# Editing a nanobody against a RidA family protein

The target is a RidA family protein from Bacteroidota: MESTSNYENRIGFSRAVRVRDIIAVSGTAPLLPNGKTASPGDAYAQTLRCFEIMADAVKDVGGDIADTVRTRIYLRQREDWTDAARAHAEFFMDVKPACTFVVVKGFIQDEWLVETELDCIVSEHQALL

The starting binder is a nanobody (VHH) of 125 residues: QVQLVESGGGSVQAGGSLRLSCVASGDTSKYNVMGWFRQAPGKEREGVAALSVYEGKTYYADSVKGRFTVSLDNAKNTVYLQMNSLKPEDTALYYCAAGYVPYFRVFRPESYKYWGQGTQVTVSA

Residues are numbered sequentially along each chain, without an antibody numbering scheme. All structures and binding effects described here are computed predictions, not measurements.

The site on the target combines loops and helices. The loops supply L32, P33, T37, A38, S39, P40 and D42. The helices supply the nonpolar or aromatic Y44, A45, L48 and F91, the basic R49, and the acidic E52, D56 and E90.

In the starting model, the binder's CDR1 lies along target S39, CDR2 reaches from L32 and P33 to the charged helix residues, and CDR3 stretches from S39 to F91. Each variant is compared with the parent sequence, the best design up to that point.

## Y54V

With Y54V, predicted affinity for the target worsens. The binder's Y54, in CDR2, rests against target L32, P33 and R49. A tyrosine offers a broad, flat face that suits both a proline ring and the long stem of an arginine. Valine is probably too short to cover these residues, and the variant has no reliable binding geometry. Y54 stays.

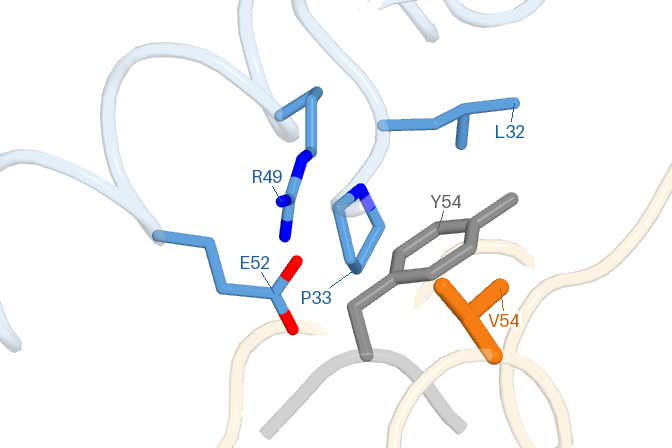
Y54V beside target L32, P33, R49 and E52, with the old side chain in gray, the new one in orange and the target's residues in blue. Dashes in these pictures mark polar contacts in a single prediction; the text counts only contacts that most of the models share.

## Y100R

Y100R is predicted to bind more loosely than the parent sequence. In CDR3, Y100 lies against target S39 and A45, small residues that let a ring approach closely. Arginine substitutes a flexible, charged chain, which plausibly fits this uncharged pair less well. Its contacts cannot be assigned with confidence, and the edit is dropped.

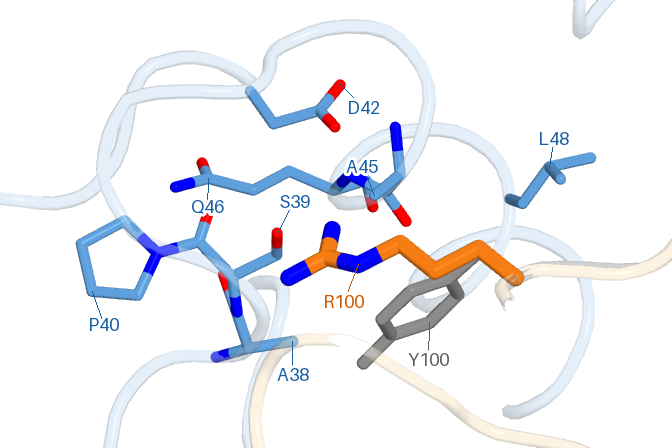
Y100R overlaid on the parent's pose, near target S39, A45 and L48.

## F104G

The F104G form of the binder is expected to grip the target less tightly. The CDR3 residue F104 contacts target E90 and F91. Glycine removes the side chain and frees the backbone, so either lost packing or a floppier loop could be responsible. The model settles on no clear complex, and F104 is retained.

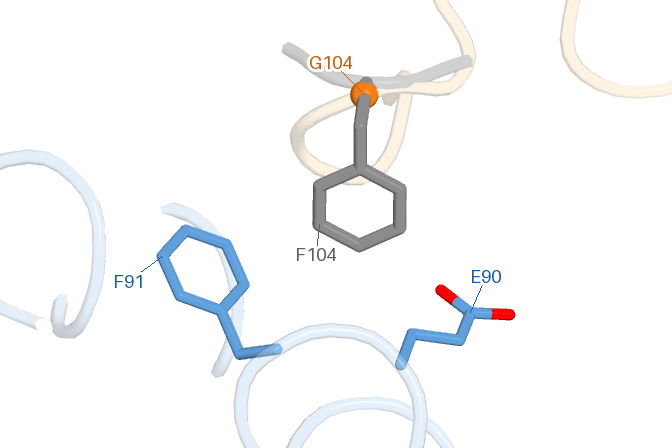
F104G overlaid on the parent's pose, next to target E90 and F91.

## E55N

If E55N is applied, predicted binding goes up. In CDR2, E55 forms a salt bridge with target R49, but it also presses its negative charge against target E52 and D56. The neutral asparagine gives up the salt bridge and instead hydrogen-bonds to D56. Nearby, the binder's S52 loses its hydrogen bond to target E52.

Relief of repulsion, together with the new bond, apparently outweighs both losses. A salt bridge has to be judged along with the other charges around it. The E55N variant becomes the parent sequence.

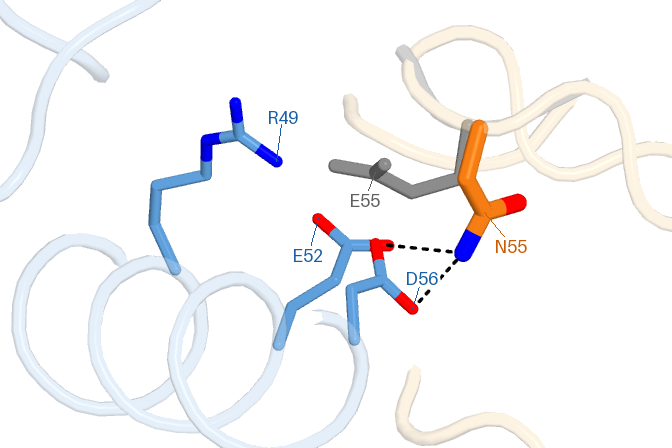
E55N among target R49, E52 and D56.

## K30N

When K30N is introduced, the modelled complex is much weaker. In the current parent, K30 of CDR1 runs along target S39 and hydrogen-bonds to the backbone of P40. Asparagine can also donate hydrogen bonds, but it is shorter and uncharged, and may not reach that backbone. The variant cannot be placed reliably and is discarded.

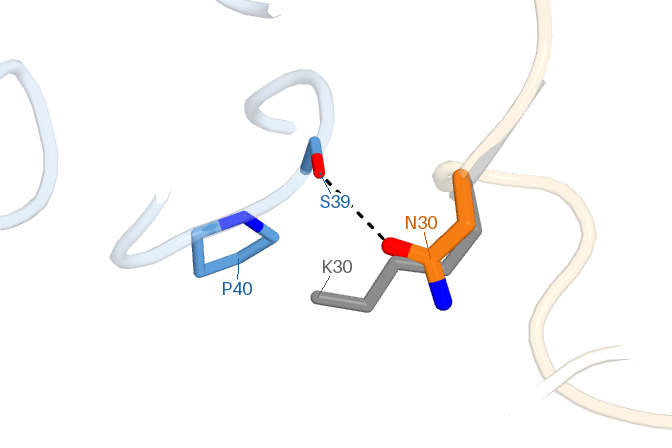
K30N beside target S39 and P40.

## K30W

The predicted outcome of K30W is a large loss of binding. Tryptophan has ample size, but its rigid rings are unlikely to follow lysine's path past target S39 to the P40 backbone. No convincing complex emerges. Together with K30N, this suggests that the position needs reach, flexibility and perhaps positive charge. The parent sequence is unchanged.

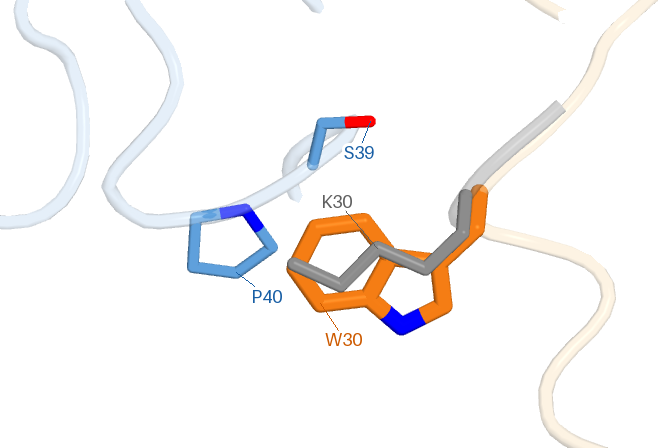
K30W beside target S39 and P40.

## Y103D

With Y103D, computed affinity falls sharply. The binder's Y103, in CDR3, leans on target F91. Aspartate would put a strongly hydrated negative charge against that nonpolar ring and near target E90, which is a likely source of the penalty. The variant's position on the target is uncertain, and it is set aside.

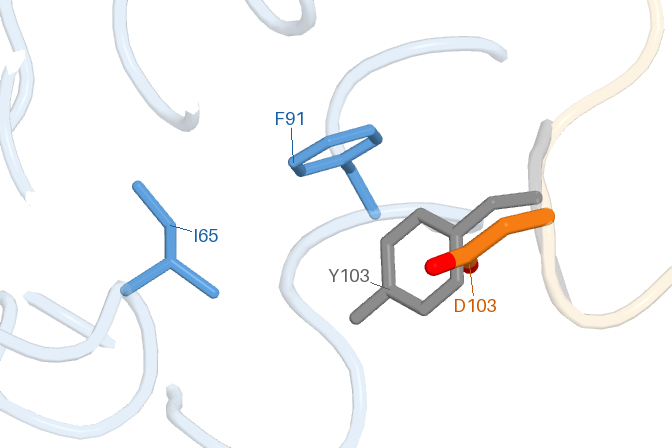
Y103D overlaid on the parent's pose, near target I65 and F91.

## Y103R

Y103R is predicted to be far looser than the parent sequence. The tyrosine's contact with target F91 gives way to no dependable arrangement, even though arginine can stack on aromatic rings. Since charges of both signs fare badly, the surface around F91 seems to prefer an uncharged partner. The edit is not carried forward.

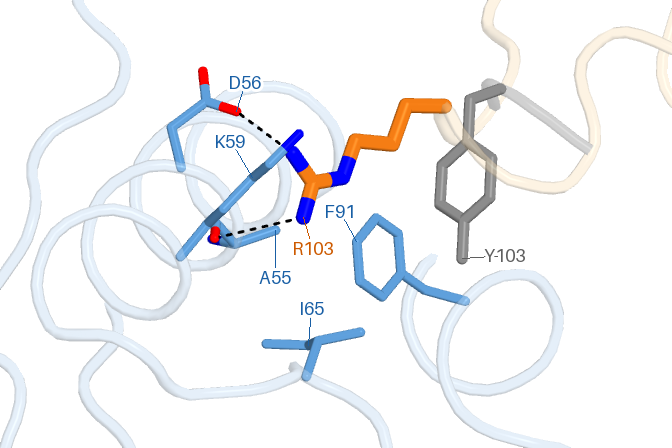
Y103R with target D56, K59, I65 and F91.

## Y100F

The Y100F form is expected to hold the target much less tightly. In this parent, Y100 touches target L48 as well as S39 and A45. Phenylalanine keeps the ring and removes only the hydroxyl, yet the model no longer finds a trustworthy fit. The hydroxyl therefore appears to matter, although it has no identified hydrogen bond to the target, so the contacts do not explain why. Y100 stays.

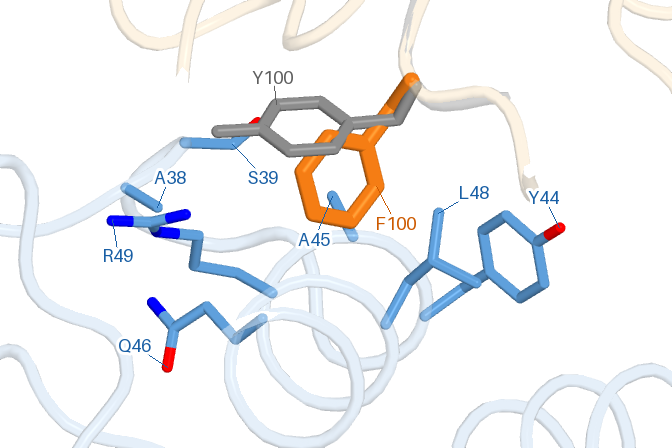
Y100F overlaid on the parent's pose, near target S39, A45, L48 and R49.

## Y54R

If Y54R is applied, predicted binding drops steeply. Arginine has the length that valine lacks, but it is an unlikely substitute for a ring lying on target L32 and P33. It would also bring a positive charge close to target R49. The variant lacks a well-defined binding mode and is dropped.

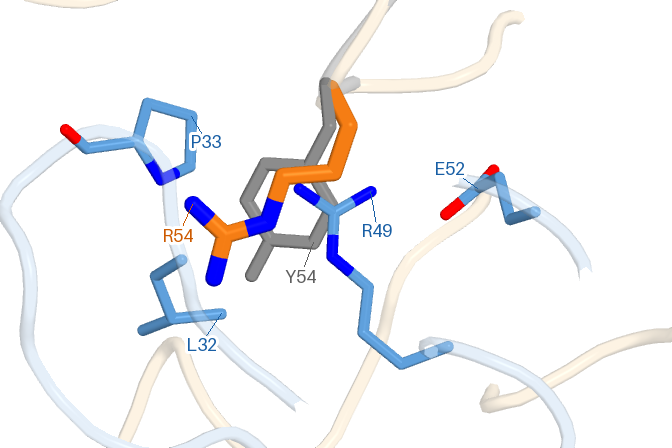
Y54R overlaid on the parent's pose, beside target L32, P33, R49 and E52.

## N32K

When N32K is introduced, the predicted complex is far weaker. The binder's N32, in CDR1, hydrogen-bonds to target E52. Lysine might seem a natural partner for that glutamate, but no credible complex is obtained. The longer chain may overshoot a spacing that suits asparagine, or be repelled by target R49. N32 is kept.

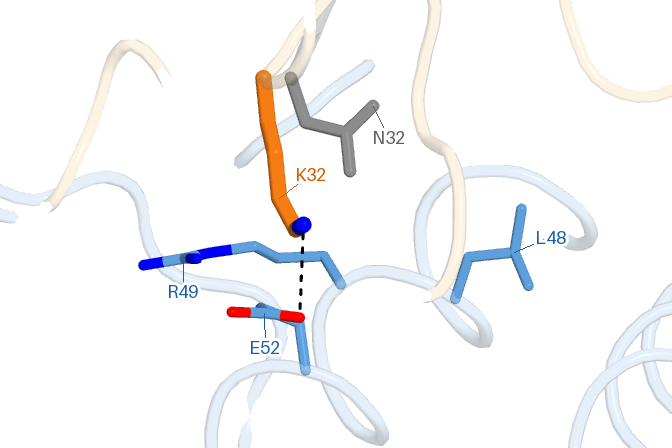
N32K near target L48, R49 and E52.

## S29Y

The expected result of S29Y is a major loss of binding. The binder's S29, in CDR1, makes a backbone-to-backbone hydrogen bond with target S39. Tyrosine could in principle make the same bond, but this pairing holds the two chains close and probably leaves little room for a bulky ring. The variant's placement is unresolved, and serine remains.

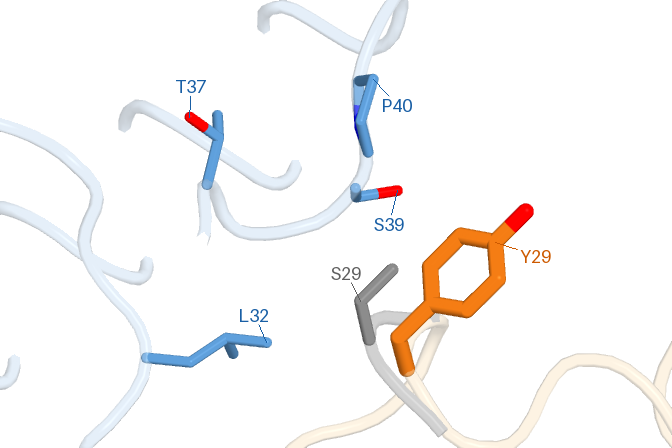
S29Y near target L32, T37, S39 and P40.

## K30R

With K30R, predicted affinity improves. Arginine preserves lysine's contact with target S39 and its hydrogen bond to the P40 backbone. It adds a hydrogen bond to S39 and packing against P40, while the binder's neighbouring S29 gains a further hydrogen bond to the S39 backbone.

Unlike asparagine and tryptophan, arginine remains long, flexible and positive, and its flat guanidinium group can donate hydrogen bonds in several directions. This probably secures CDR1 more firmly to the target loop. K30R joins E55N in the parent sequence.

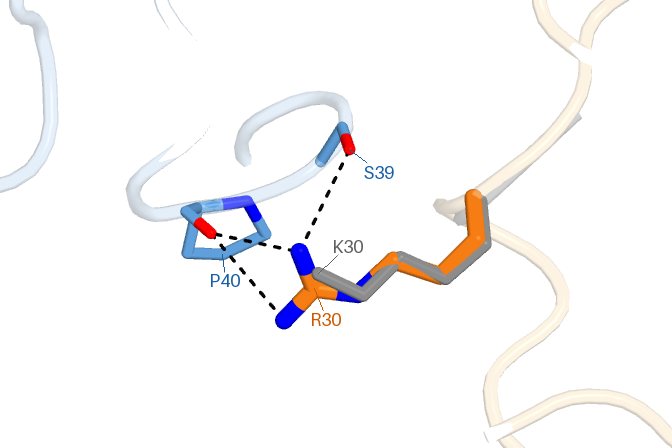
K30R beside target S39 and P40.

## Y100L

Y100L is predicted to bind far more loosely than the parent sequence. Leucine is nonpolar, like target A45 and L48, but it lacks the shape and reach with which tyrosine spans those residues and S39. The model gives no firm placement. With arginine and phenylalanine also disfavoured, the position seems to need the ring and hydroxyl together. The edit is discarded.

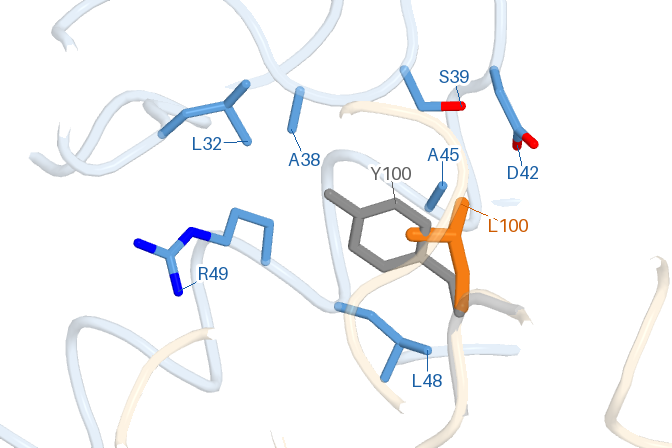
Y100L overlaid on the parent's pose, near target S39, A45, L48 and R49.

## Y54L

The Y54L form is modelled as gripping the target much less tightly. Leucine is longer than valine and avoids arginine's charge, yet it too yields no reliable complex. What all these replacements lack is an aromatic ring, so its flat face is probably what target L32, P33 and R49 favour. Y54 is retained.

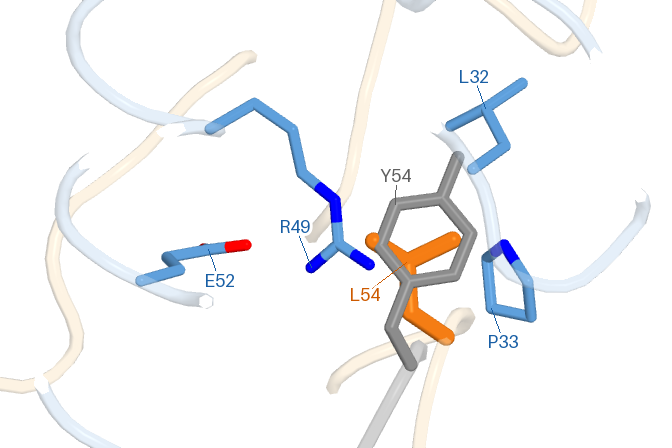
Y54L beside target L32, P33, R49 and E52.

## Y103P

If Y103P is applied, predicted binding rises greatly. In the current parent, Y103 only grazes target I65 and F91, whereas proline sits snugly against F91. The effects extend to other loops. The binder's N32 now packs against target E52, and N55 lies against target D56, regaining a hydrogen bond that had lapsed in the parent's model.

Proline is uncharged, unlike the aspartate and arginine tried here, and its compact ring suits an aromatic face. Following the binder's P102, it may also stiffen CDR3 and help the whole binder seat more closely. Y103P is carried into the parent sequence.

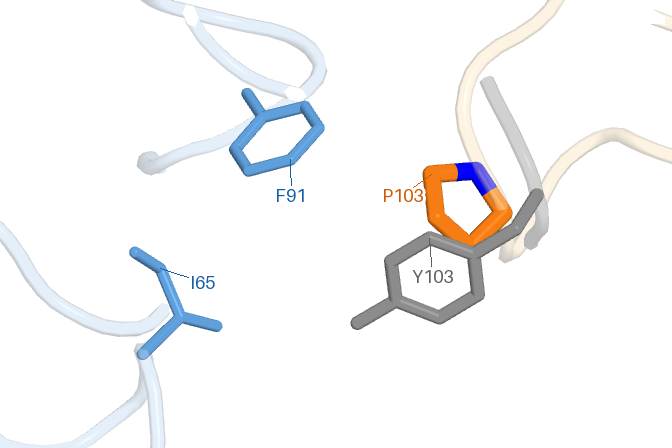
Y103P next to target I65 and F91.

## S111K

When S111K is introduced, the predicted strength of the complex is about the same. S111, in CDR3, has no persistent contact with the target, while lysine reaches target E90 and forms a salt bridge. The cost of shedding water and restraining a flexible side chain may cancel the attraction. The edit is not adopted.

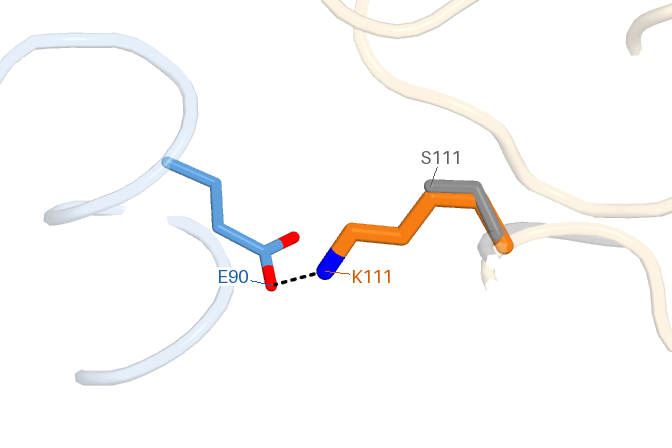
S111K and target E90.

## The final design

The best design carries K30R/E55N/Y103P. It is predicted to bind far better than the starting nanobody, and its interface is modelled with confidence.

Its sequence is: QVQLVESGGGSVQAGGSLRLSCVASGDTSRYNVMGWFRQAPGKEREGVAALSVYNGKTYYADSVKGRFTVSLDNAKNTVYLQMNSLKPEDTALYYCAAGYVPPFRVFRPESYKYWGQGTQVTVSA

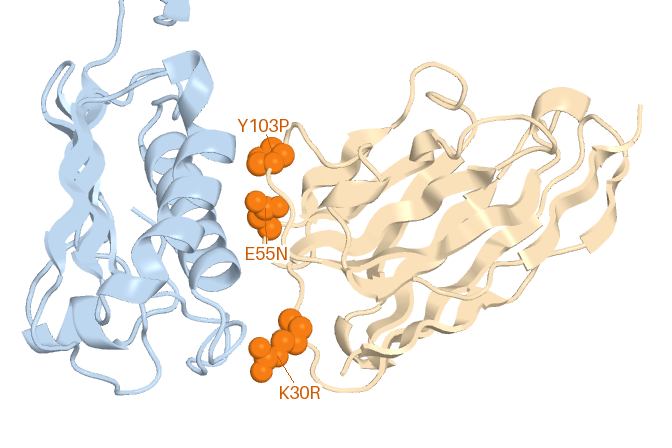
The whole final complex, with the target in pale blue, the binder in pale orange and the side chains that differ from the start as orange spheres.

## What this target wants from a binder

At the target's S39 and P40 loop, the predictions favour a small residue at binder position 29 and a long, positive hydrogen-bond donor at 30, preferably arginine. Facing target E52 and D56, they favour short, neutral amides at binder positions 32 and 55.

They also favour tyrosine at 54, against target L32, P33 and R49, and at 100, against target S39, A45, L48 and R49. The binder's P102 meets target L48 and E90, R105 adjoins E90, and compact, nonpolar proline at 103 suits target F91. F104 is best kept, since glycine there weakens predicted binding in the starting design, although it is not among the final contacts.

The changes to avoid are replacement of either tyrosine, bulk at 29, a short or rigid side chain at 30, lysine at 32, an acid at 55 and charge at 103. An extra salt bridge to target E90 from position 111 brings no predicted benefit.